The target is a DUF4283 domain-containing protein from Buddleja alternifolia: MRVLKSNPDFDPKDESPILPIWIKVLGLKPYWFHRQFLFHVASLIGKPLKLDEATTEIANPVMARICVEINILERLQQEIPVQVGDKICTLKIQYEGIS

The starting antibody Fv, numbered sequentially along each chain: VH: QVQLVQSGAEVKKPGASVKVSCKASGYTFTDSGISWVRQAPGQGLEWMGVIYDEGDTSYAQKLQGRVTMTTDTSTSTAYMELRSLRSDDTAVYYCARAIPILFDVWGQGTTVTVSS VL: DIQMTQSPSSLSASVGDRVTITCRASEDIQKYLSWYQQKPGKAPKLLIYAASFLQTGVPSRFSGSGSGTDFTLTISSLQPEDFATYYCQQFYTKSTFGQGTKLEIK

Co-folded model of the target and the binder:
């Protein structure tokens, strides 16, 4: 049943599906750019490992790049609703190196 | 060194208003919010609300209509005003530097006493 | 409003003990939870954020765990300076604190 696996490019019998993956978090307000908040967001996806200290979206919404340990056989969320006080803000998640 | 320094103790009568200030130093004031938390004598902590840049506020439901939080960016100072004071508003009022999920630096507290 | 219930309300322990404090939310708050320590006459101090992340400068004997509705703060080997009141706080909606857990010397 290789075609119907949750990740057809990966066979869990052969390798661990838990990998360090870089993600891009888009839609951040500037005053949310704190390591603690970014690690909180990443923790909703997997285990946060480190923050790329050089990332900022220059022409578009503020963006952060975070390395997260992720089980790639699970459904990868493309958007994450985040509660901020009275508001729900939706952050877009891009996963680097996953086809 | 990040610091929040609050205004001095206040004694008020019921029905009056109080405005407590919180002056920030050691960081870029607009990079974080300011939250206010109070603690009645012998009681636990009670969240009052938060203000972020450009007047983005959220208030505790029980205080909605009686509380106003403002900032003055030119002086790096936050203000909390509580109106129509009652004796059960007697508490220590704290300000804290806020991001959406935590308060990492706290002011020293301001005692407000409301008595007849 | 989300109610946060701490257990126990108070606790007596000795230096060197392992201490566990729990916090239960009335609704699923995911990992939107922080822990604070408060000593008498002092402002609270942040210990743990996002349920399990240790704040800078906090000793490694402090740890947090949990997600959803049930959360735990653990002190692995109690020190004299750890006698204080501990509060959990949710940030999932308009924030609320637990009622506090007072940790006293046995």
């Amino acid at each position: 049943m290789r075609v119907l696996k949750s990740n057809p490019d990966f066979d869990p019998k052969d390798e661990s599906p838990i990998l360090p993956i870089w993600i891009k978090v888009l839609g951040l307000k500037p005053y949310w750019f704190h390591r603690q908040f970014l690690f909180h967001v990443a923790s909703l996806i997997g285990k946060p490992l480190k923050l790329d200290e050089a990332t900022t979206e220059i022409a578009n919404p503020v963006m952060a790049r975070i390395c997260v340990e992720i089980n790639i056989l699970e459904r990868l969320q493309q958007e994450i609703p985040v509660q901020v006080g009275d508001k729900i803000c939706t952050l877009k998640i891009q996963y680097e190196g996953i086809s | 060194q990040v610091q929040l320094v609050q205004s001095g103790a206040e004694v008020k009568k019921p029905g009056a208003s109080v405005k407590v200030s919180c002056k920030a130093s050691g960081y870029t004031f607009t990079d974080s919010g300011i939250s206010w938390v109070r603690q009645a004598p012998g009681q636990g902590l009670e969240w009052m609300g938060v203000i972020y840049d450009e007047g983005d506020t959220s208030y505790a439901q029980k205080l909605q209509g009686r509380v106003t939080m403002t900032t003055d960016t030119s002086t790096s100072t936050a203000y909390m005003e509580l109106r129509s004071l009652r004796s059960d508003d007697t508490a220590v009022y704290y300000c804290a530097r806020a991001i959406p999920i935590l308060f990492d630096v706290w002011g020293q507290g301001t005692t407000v006493t409301v008595s007849s | 409003d989300i109610q946060m219930t701490q257990s126990p309300s108070s606790l007596s322990a000795s230096v060197g003990d392992r201490v566990t404090i729990t916090c239960r939310a009335s609704e699923d708050i995911q990992k939107y939870l922080s822990w604070y320590q408060q000593k008498p006459g002092k402002a609270p101090k942040l210990l743990i954020y996002a349920a399990s992340f240790l704040q800078t400068g906090v000793p490694s004997r402090f740890s947090g765990s949990g997600s959803g509705t049930d959360f735990t703060l653990t002190i692995s080997s109690l020190q004299p300076e750890d006698f204080a009141t501990y509060y959990c706080q949710q940030f999932y909606t308009k924030s609320t604190f637990g009622q506090g857990t007072k940790l006293e010397i046995k």

All structures are computed, and every binding effect is a prediction rather than a measurement.

## Mutant 1

Heavy-chain Ile101Leu leaves predicted binding essentially unchanged and is not kept. Either isomer at this CDR-H3 position rests against target Phe37 and His40, suggesting that hydrophobic bulk matters more than branching. A new hydrogen bond between light-chain Gln55 and target Gln36 brings no evident benefit.

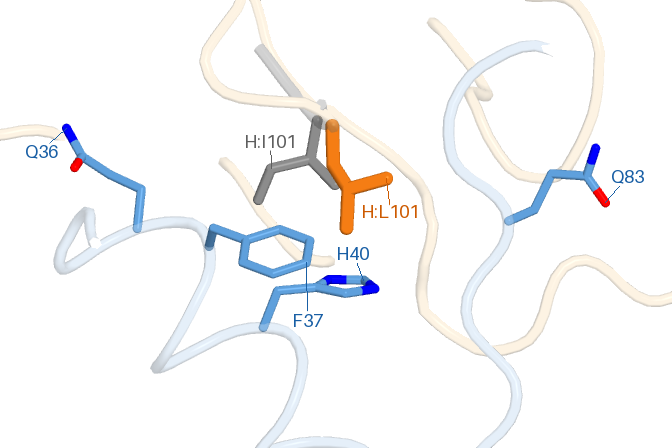
Heavy-chain Ile101Leu, with the old side chain gray, the new one orange, and target Gln36, Phe37, His40 and Gln83 blue. In every panel, a dashed line is a polar contact in that particular model; only those that persist from model to model count as bonds in the text.

## Mutant 2

Light-chain Gln30Phe is predicted to strengthen binding, and this mutant becomes the baseline. The CDR-L1 glutamine only grazes target Leu44, whereas phenylalanine packs against both Leu44 and Gln77, plausibly burying more nonpolar surface.

The pose also shifts, so the gain may not be purely local. Heavy-chain Tyr52 and Asp53 lose their packing against target Tyr31, and heavy-chain Ile99 moves from target His34 to His40. Heavy-chain Asp31 now leans on target His34, and heavy-chain Thr57 forms a backbone-to-backbone hydrogen bond with target Asp86.

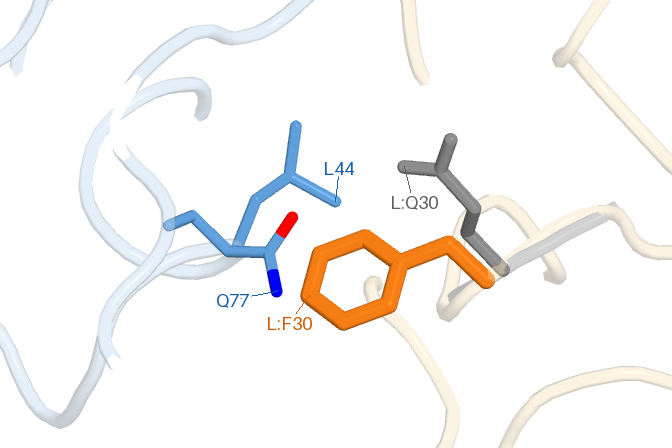
Light-chain Gln30Phe with target Leu44 and Gln77, the old binder superposed on the new pose.

## Mutant 3

With heavy-chain Asp56Glu, predicted binding is about the same, so the baseline stands. The CDR-H2 aspartate lightly contacts target Lys29, Tyr31, Val84 and Gly85, while the longer glutamate forms a salt bridge with target Lys87. The cost of desolvating and ordering these flexible side chains may offset their attraction.

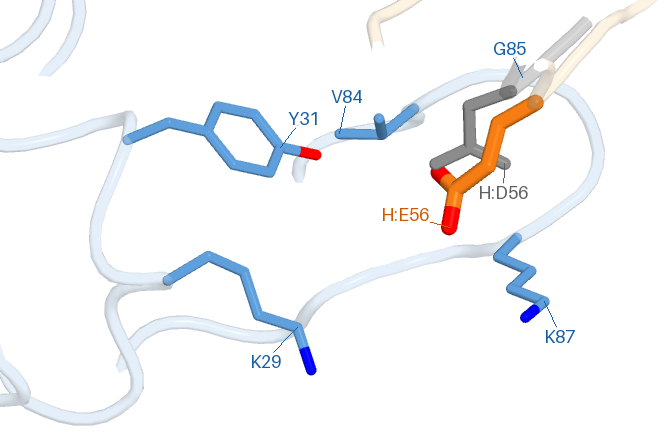
Heavy-chain Asp56Glu with target Lys29, Tyr31, Val84, Gly85 and Lys87.

## Mutant 4

Light-chain Tyr92Arg improves predicted binding and is carried forward. Both residues at this CDR-L3 position pack against target Pro81, but nearby light-chain Lys94 gains a salt bridge to target Asp86. The benefit may therefore be indirect, through the positioning or charge of the loop.

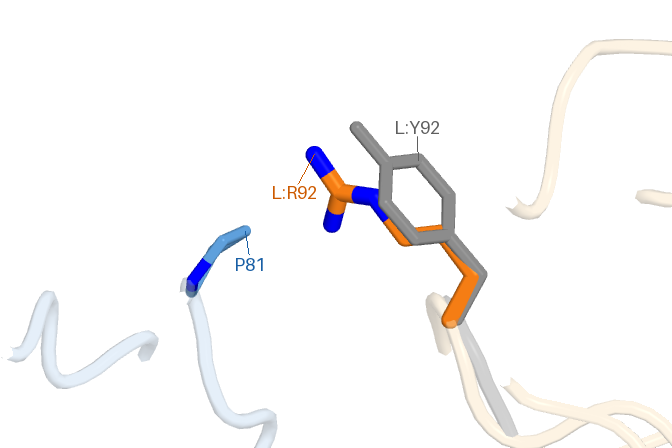
Light-chain Tyr92Arg with target Pro81.

## Mutant 5

Heavy-chain Tyr59His and Ile99Phe together are predicted to strengthen binding, and both enter the baseline. Position 59 in CDR-H2 has no persistent target contact before or after. In CDR-H3, phenylalanine retains the isoleucine's contacts with target Gln36 and His40, and its flat ring may cover this helical surface better, although neither mutation is tested alone.

Light-chain Phe53 gains packing against target Pro48. Meanwhile, light-chain Tyr32 loses packing against target Pro81, as does light-chain Tyr49 against target His40 and Ser43.

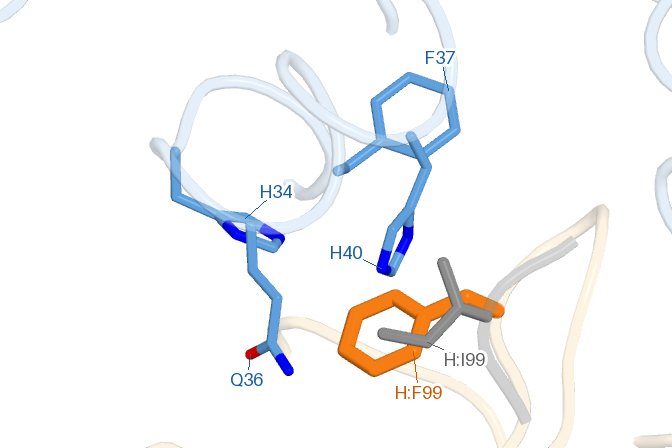
Heavy-chain Ile99Phe with target His34, Gln36, Phe37 and His40.

## Mutant 6

Heavy-chain Arg97Leu sharply reduces predicted binding and is discarded. The arginine only brushes target Gln36, yet the mutant cannot be placed reliably on the target. Direct contacts do not explain the loss; an arginine at the base of CDR-H3 often supports the loop's shape, and may do so here.

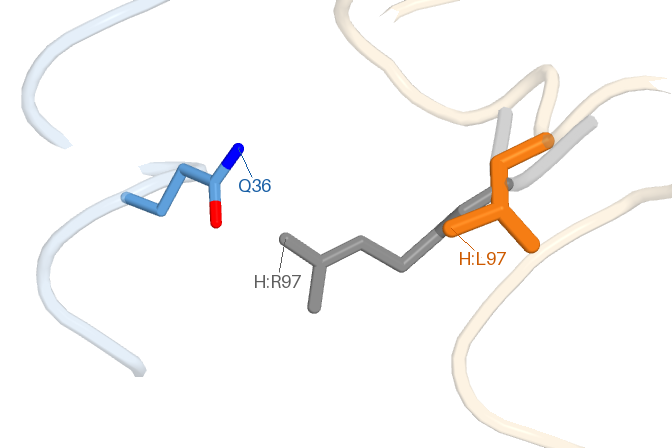
Heavy-chain Arg97Leu with target Gln36.

## Mutant 7

Combining heavy-chain Phe99Leu with light-chain Tyr32Leu is predicted to weaken binding, and neither is kept. Heavy-chain Leu99 contacts target Phe37 instead of Gln36 and His40. In CDR-L1, light-chain Leu32 keeps target Leu44 and adds Ile80, but loses the tyrosine's hydrogen bond to the target Pro81 backbone. Either mutation could be responsible.

Elsewhere, heavy-chain Asp56 loses the salt bridge to target Lys87 that it makes in the current baseline, and heavy-chain Ser58 switches its hydrogen bond from target Asp86 to the Gly85 backbone. Heavy-chain Asp31 bonds to target His34 through its side chain rather than its backbone and gains contact with target Phe37.

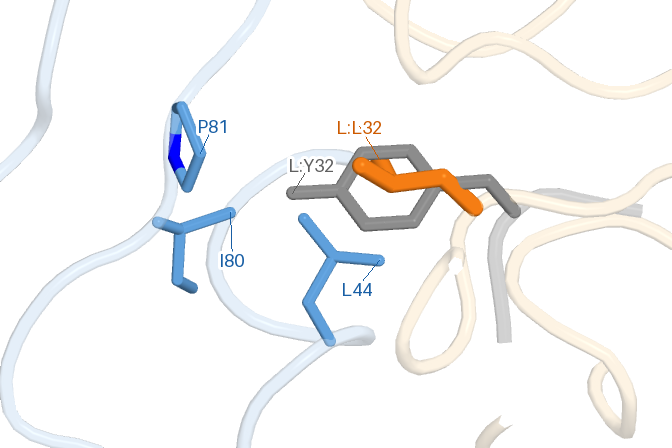
Light-chain Tyr32Leu with target Leu44, Ile80 and Pro81.

## Mutant 8

Light-chain Thr93Arg has no clear effect on predicted binding and is not adopted. Both residues merely skim target Gln83, so this CDR-L3 position appears peripheral. Light-chain Tyr32 regains packing against target Pro81 without apparent advantage.

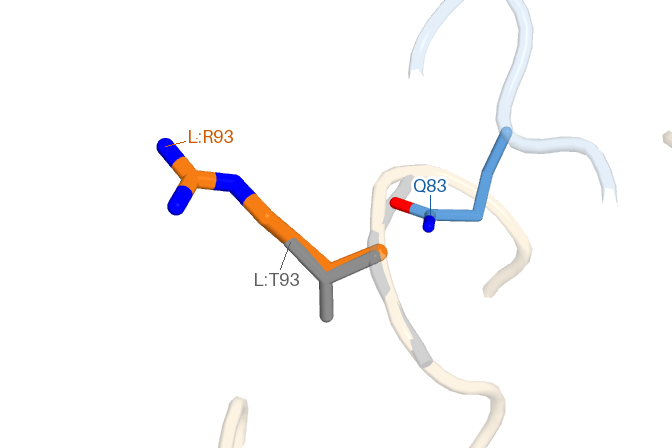
Light-chain Thr93Arg with target Gln83.

## Mutant 9

After heavy-chain Gly55Asp, predicted binding is essentially unchanged, and glycine stays. This CDR-H2 position goes from no stable contact to a glancing one with target Lys87, probably too slight for the opposite charges to help.

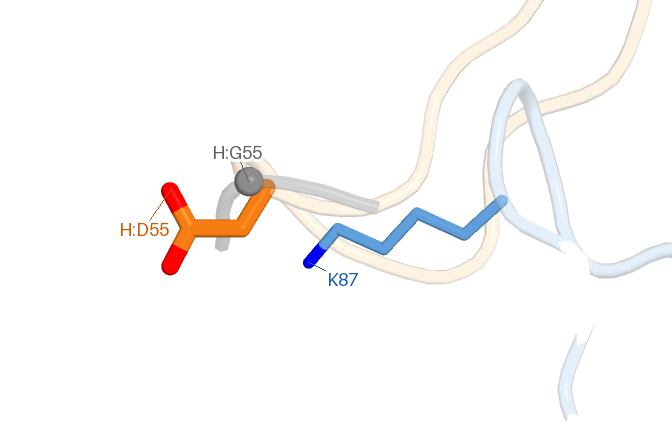
Heavy-chain Gly55Asp with target Lys87.

## Mutant 10

Light-chain Ala50Thr is predicted to bind much like the baseline, which is retained. Threonine preserves the CDR-L2 alanine's packing against target Ser43, adds a hydrogen bond to it and reaches target Leu44. The new bond may simply replace bonds to water.

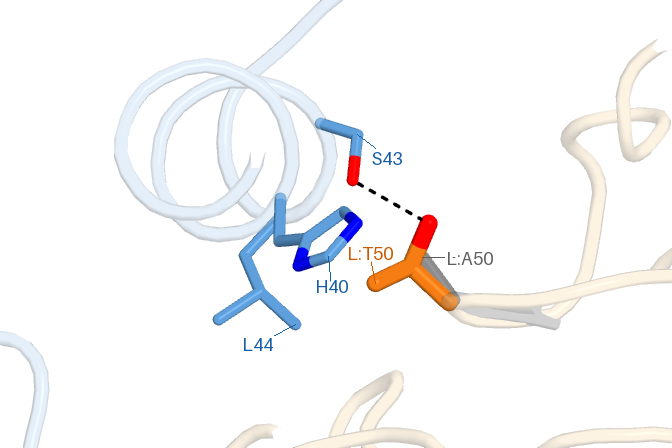
Light-chain Ala50Thr with target His40, Ser43 and Leu44.

## Mutant 11

Heavy-chain Asp53Ser leaves predicted binding about level and is not carried forward. The CDR-H2 aspartate has only marginal contact with target Tyr31 and serine has no lasting contact, suggesting that the carboxylate contributes little in this pose.

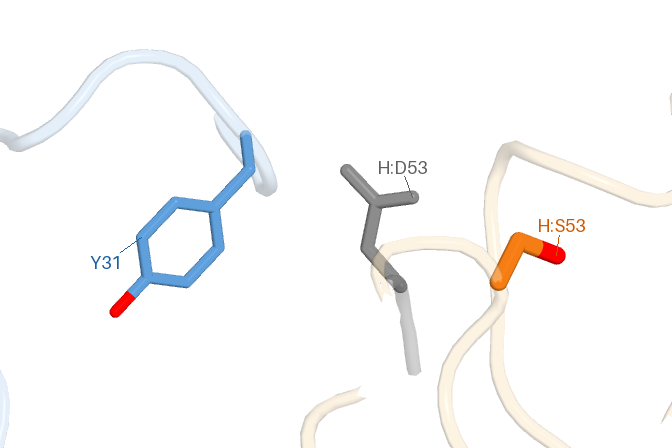
Heavy-chain Asp53Ser with target Tyr31.

## Mutant 12

With light-chain Tyr32Leu and Phe53Ile, predicted binding is greatly reduced, and both are rejected. Leu32 still touches target Leu44 but again lacks the hydrogen bond to the target Pro81 backbone. In CDR-L2, Phe53 spans target Ser43, Lys47 and Pro48, whereas the smaller isoleucine reaches only Ser43.

Heavy-chain Asp56 also loses its salt bridge to target Lys87, and heavy-chain Ser58 its hydrogen bond and packing with target Asp86. New packing by light-chain Tyr49 against target His40 and Ser43, and by light-chain Ala50 against target Leu44, does not compensate. The two rings may help seat the whole Fv, but their contributions cannot be separated.

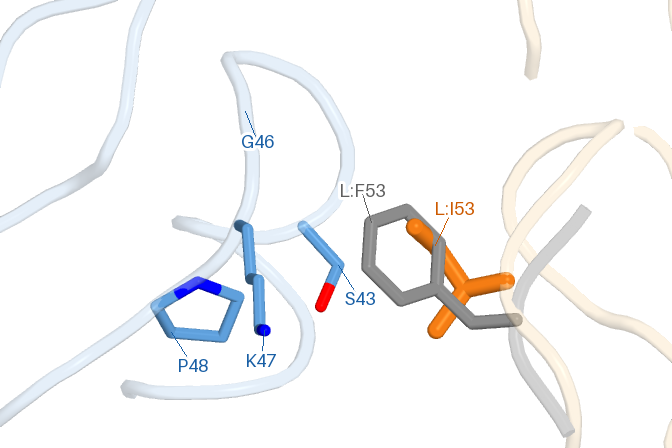
Light-chain Phe53Ile with target Ser43, Gly46, Lys47 and Pro48.

## Mutant 13

Heavy-chain Ser58Glu plus light-chain Ala50Gly is predicted to weaken binding severely, so the baseline stands. No reliable pose emerges. In the baseline, the CDR-H2 serine lies against target Gly85 and Asp86 and hydrogen-bonds to the latter, while the alanine rests on target Ser43. Glutamate could crowd and repel that aspartate, and glycine removes a packing methyl group; either or both may matter.

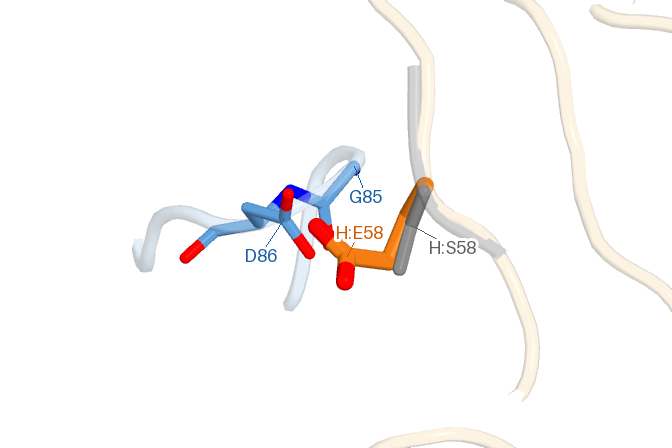
Heavy-chain Ser58Glu with target Gly85 and Asp86, the mutant superposed on the baseline pose.

## Mutant 14

Heavy-chain Asp56Glu, now made in the updated baseline, again leaves predicted binding essentially unchanged and is not kept. Both acids hydrogen-bond to target Tyr31, but glutamate trades the salt bridge and packing with target Lys87 for contact with target Val84. Together with mutant 3, this suggests that the bridge is not decisive.

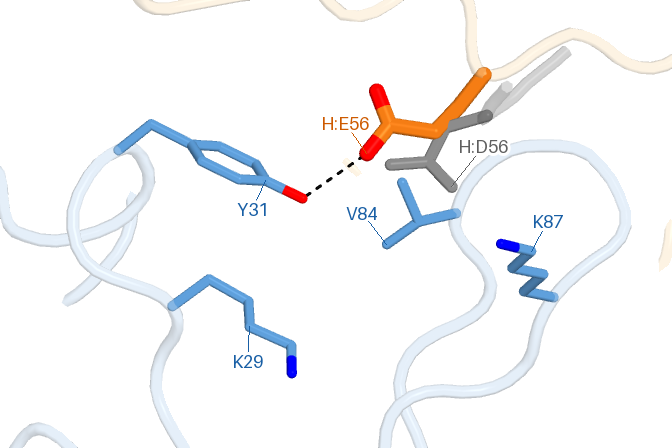
Heavy-chain Asp56Glu with target Lys29, Tyr31, Val84 and Lys87.

## Mutant 15

Heavy-chain Tyr52Phe makes little difference to predicted binding, and tyrosine remains. Either ring at this CDR-H2 position sits against target Val84, so the hydroxyl appears dispensable. Light-chain Tyr32 again picks up packing against target Pro81.

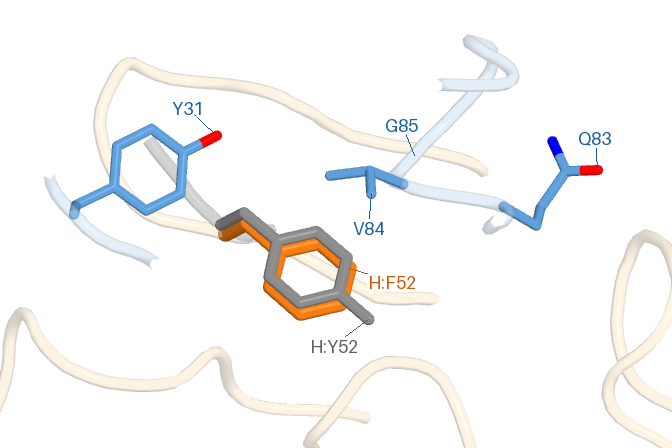
Heavy-chain Tyr52Phe with target Tyr31, Gln83, Val84 and Gly85.

## Final design

The best design is mutant 5, carrying light-chain Gln30Phe and Tyr92Arg and heavy-chain Tyr59His and Ile99Phe. Its predicted binding is greatly improved over the start, and its interface is modelled with confidence.

Its sequence: VH: QVQLVQSGAEVKKPGASVKVSCKASGYTFTDSGISWVRQAPGQGLEWMGVIYDEGDTSHAQKLQGRVTMTTDTSTSTAYMELRSLRSDDTAVYYCARAFPILFDVWGQGTTVTVSS VL: DIQMTQSPSSLSASVGDRVTITCRASEDIFKYLSWYQQKPGKAPKLLIYAASFLQTGVPSRFSGSGSGTDFTLTISSLQPEDFATYYCQQFRTKSTFGQGTKLEIK

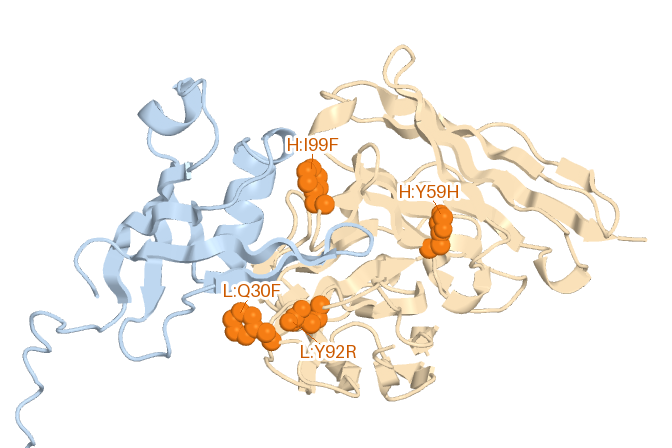
The final complex, with the target pale blue, the binder pale orange and the mutated side chains as orange spheres.

The predictions favor hydrophobic coverage of the target's helical surface. Heavy-chain Phe99, Pro100, Ile101 and Leu102 cover target Trp32, Gln36, Phe37, His40 and Leu44. Aromatic light-chain residues extend this coverage: Phe30 at target Leu44 and Gln77, Phe53 at target Ser43, Lys47 and Pro48, and Tyr32 at target Leu44, with a hydrogen bond to the Pro81 backbone. Arginine is preferred to tyrosine at light-chain position 92.

Polar partners complete the modelled interface. Target Asp86 pairs with the small heavy-chain Ser58 and the positive light-chain Lys94, target Tyr31 with either acid at heavy-chain position 56, and target His34 with the heavy-chain Asp31 backbone. Extra peripheral charges or hydrogen bonds offer little. The predictions disfavor replacing heavy-chain Arg97 with leucine, exchanging the tested pairs of interface aromatics for aliphatic residues, and combining glutamate at heavy-chain position 58 with glycine at light-chain position 50.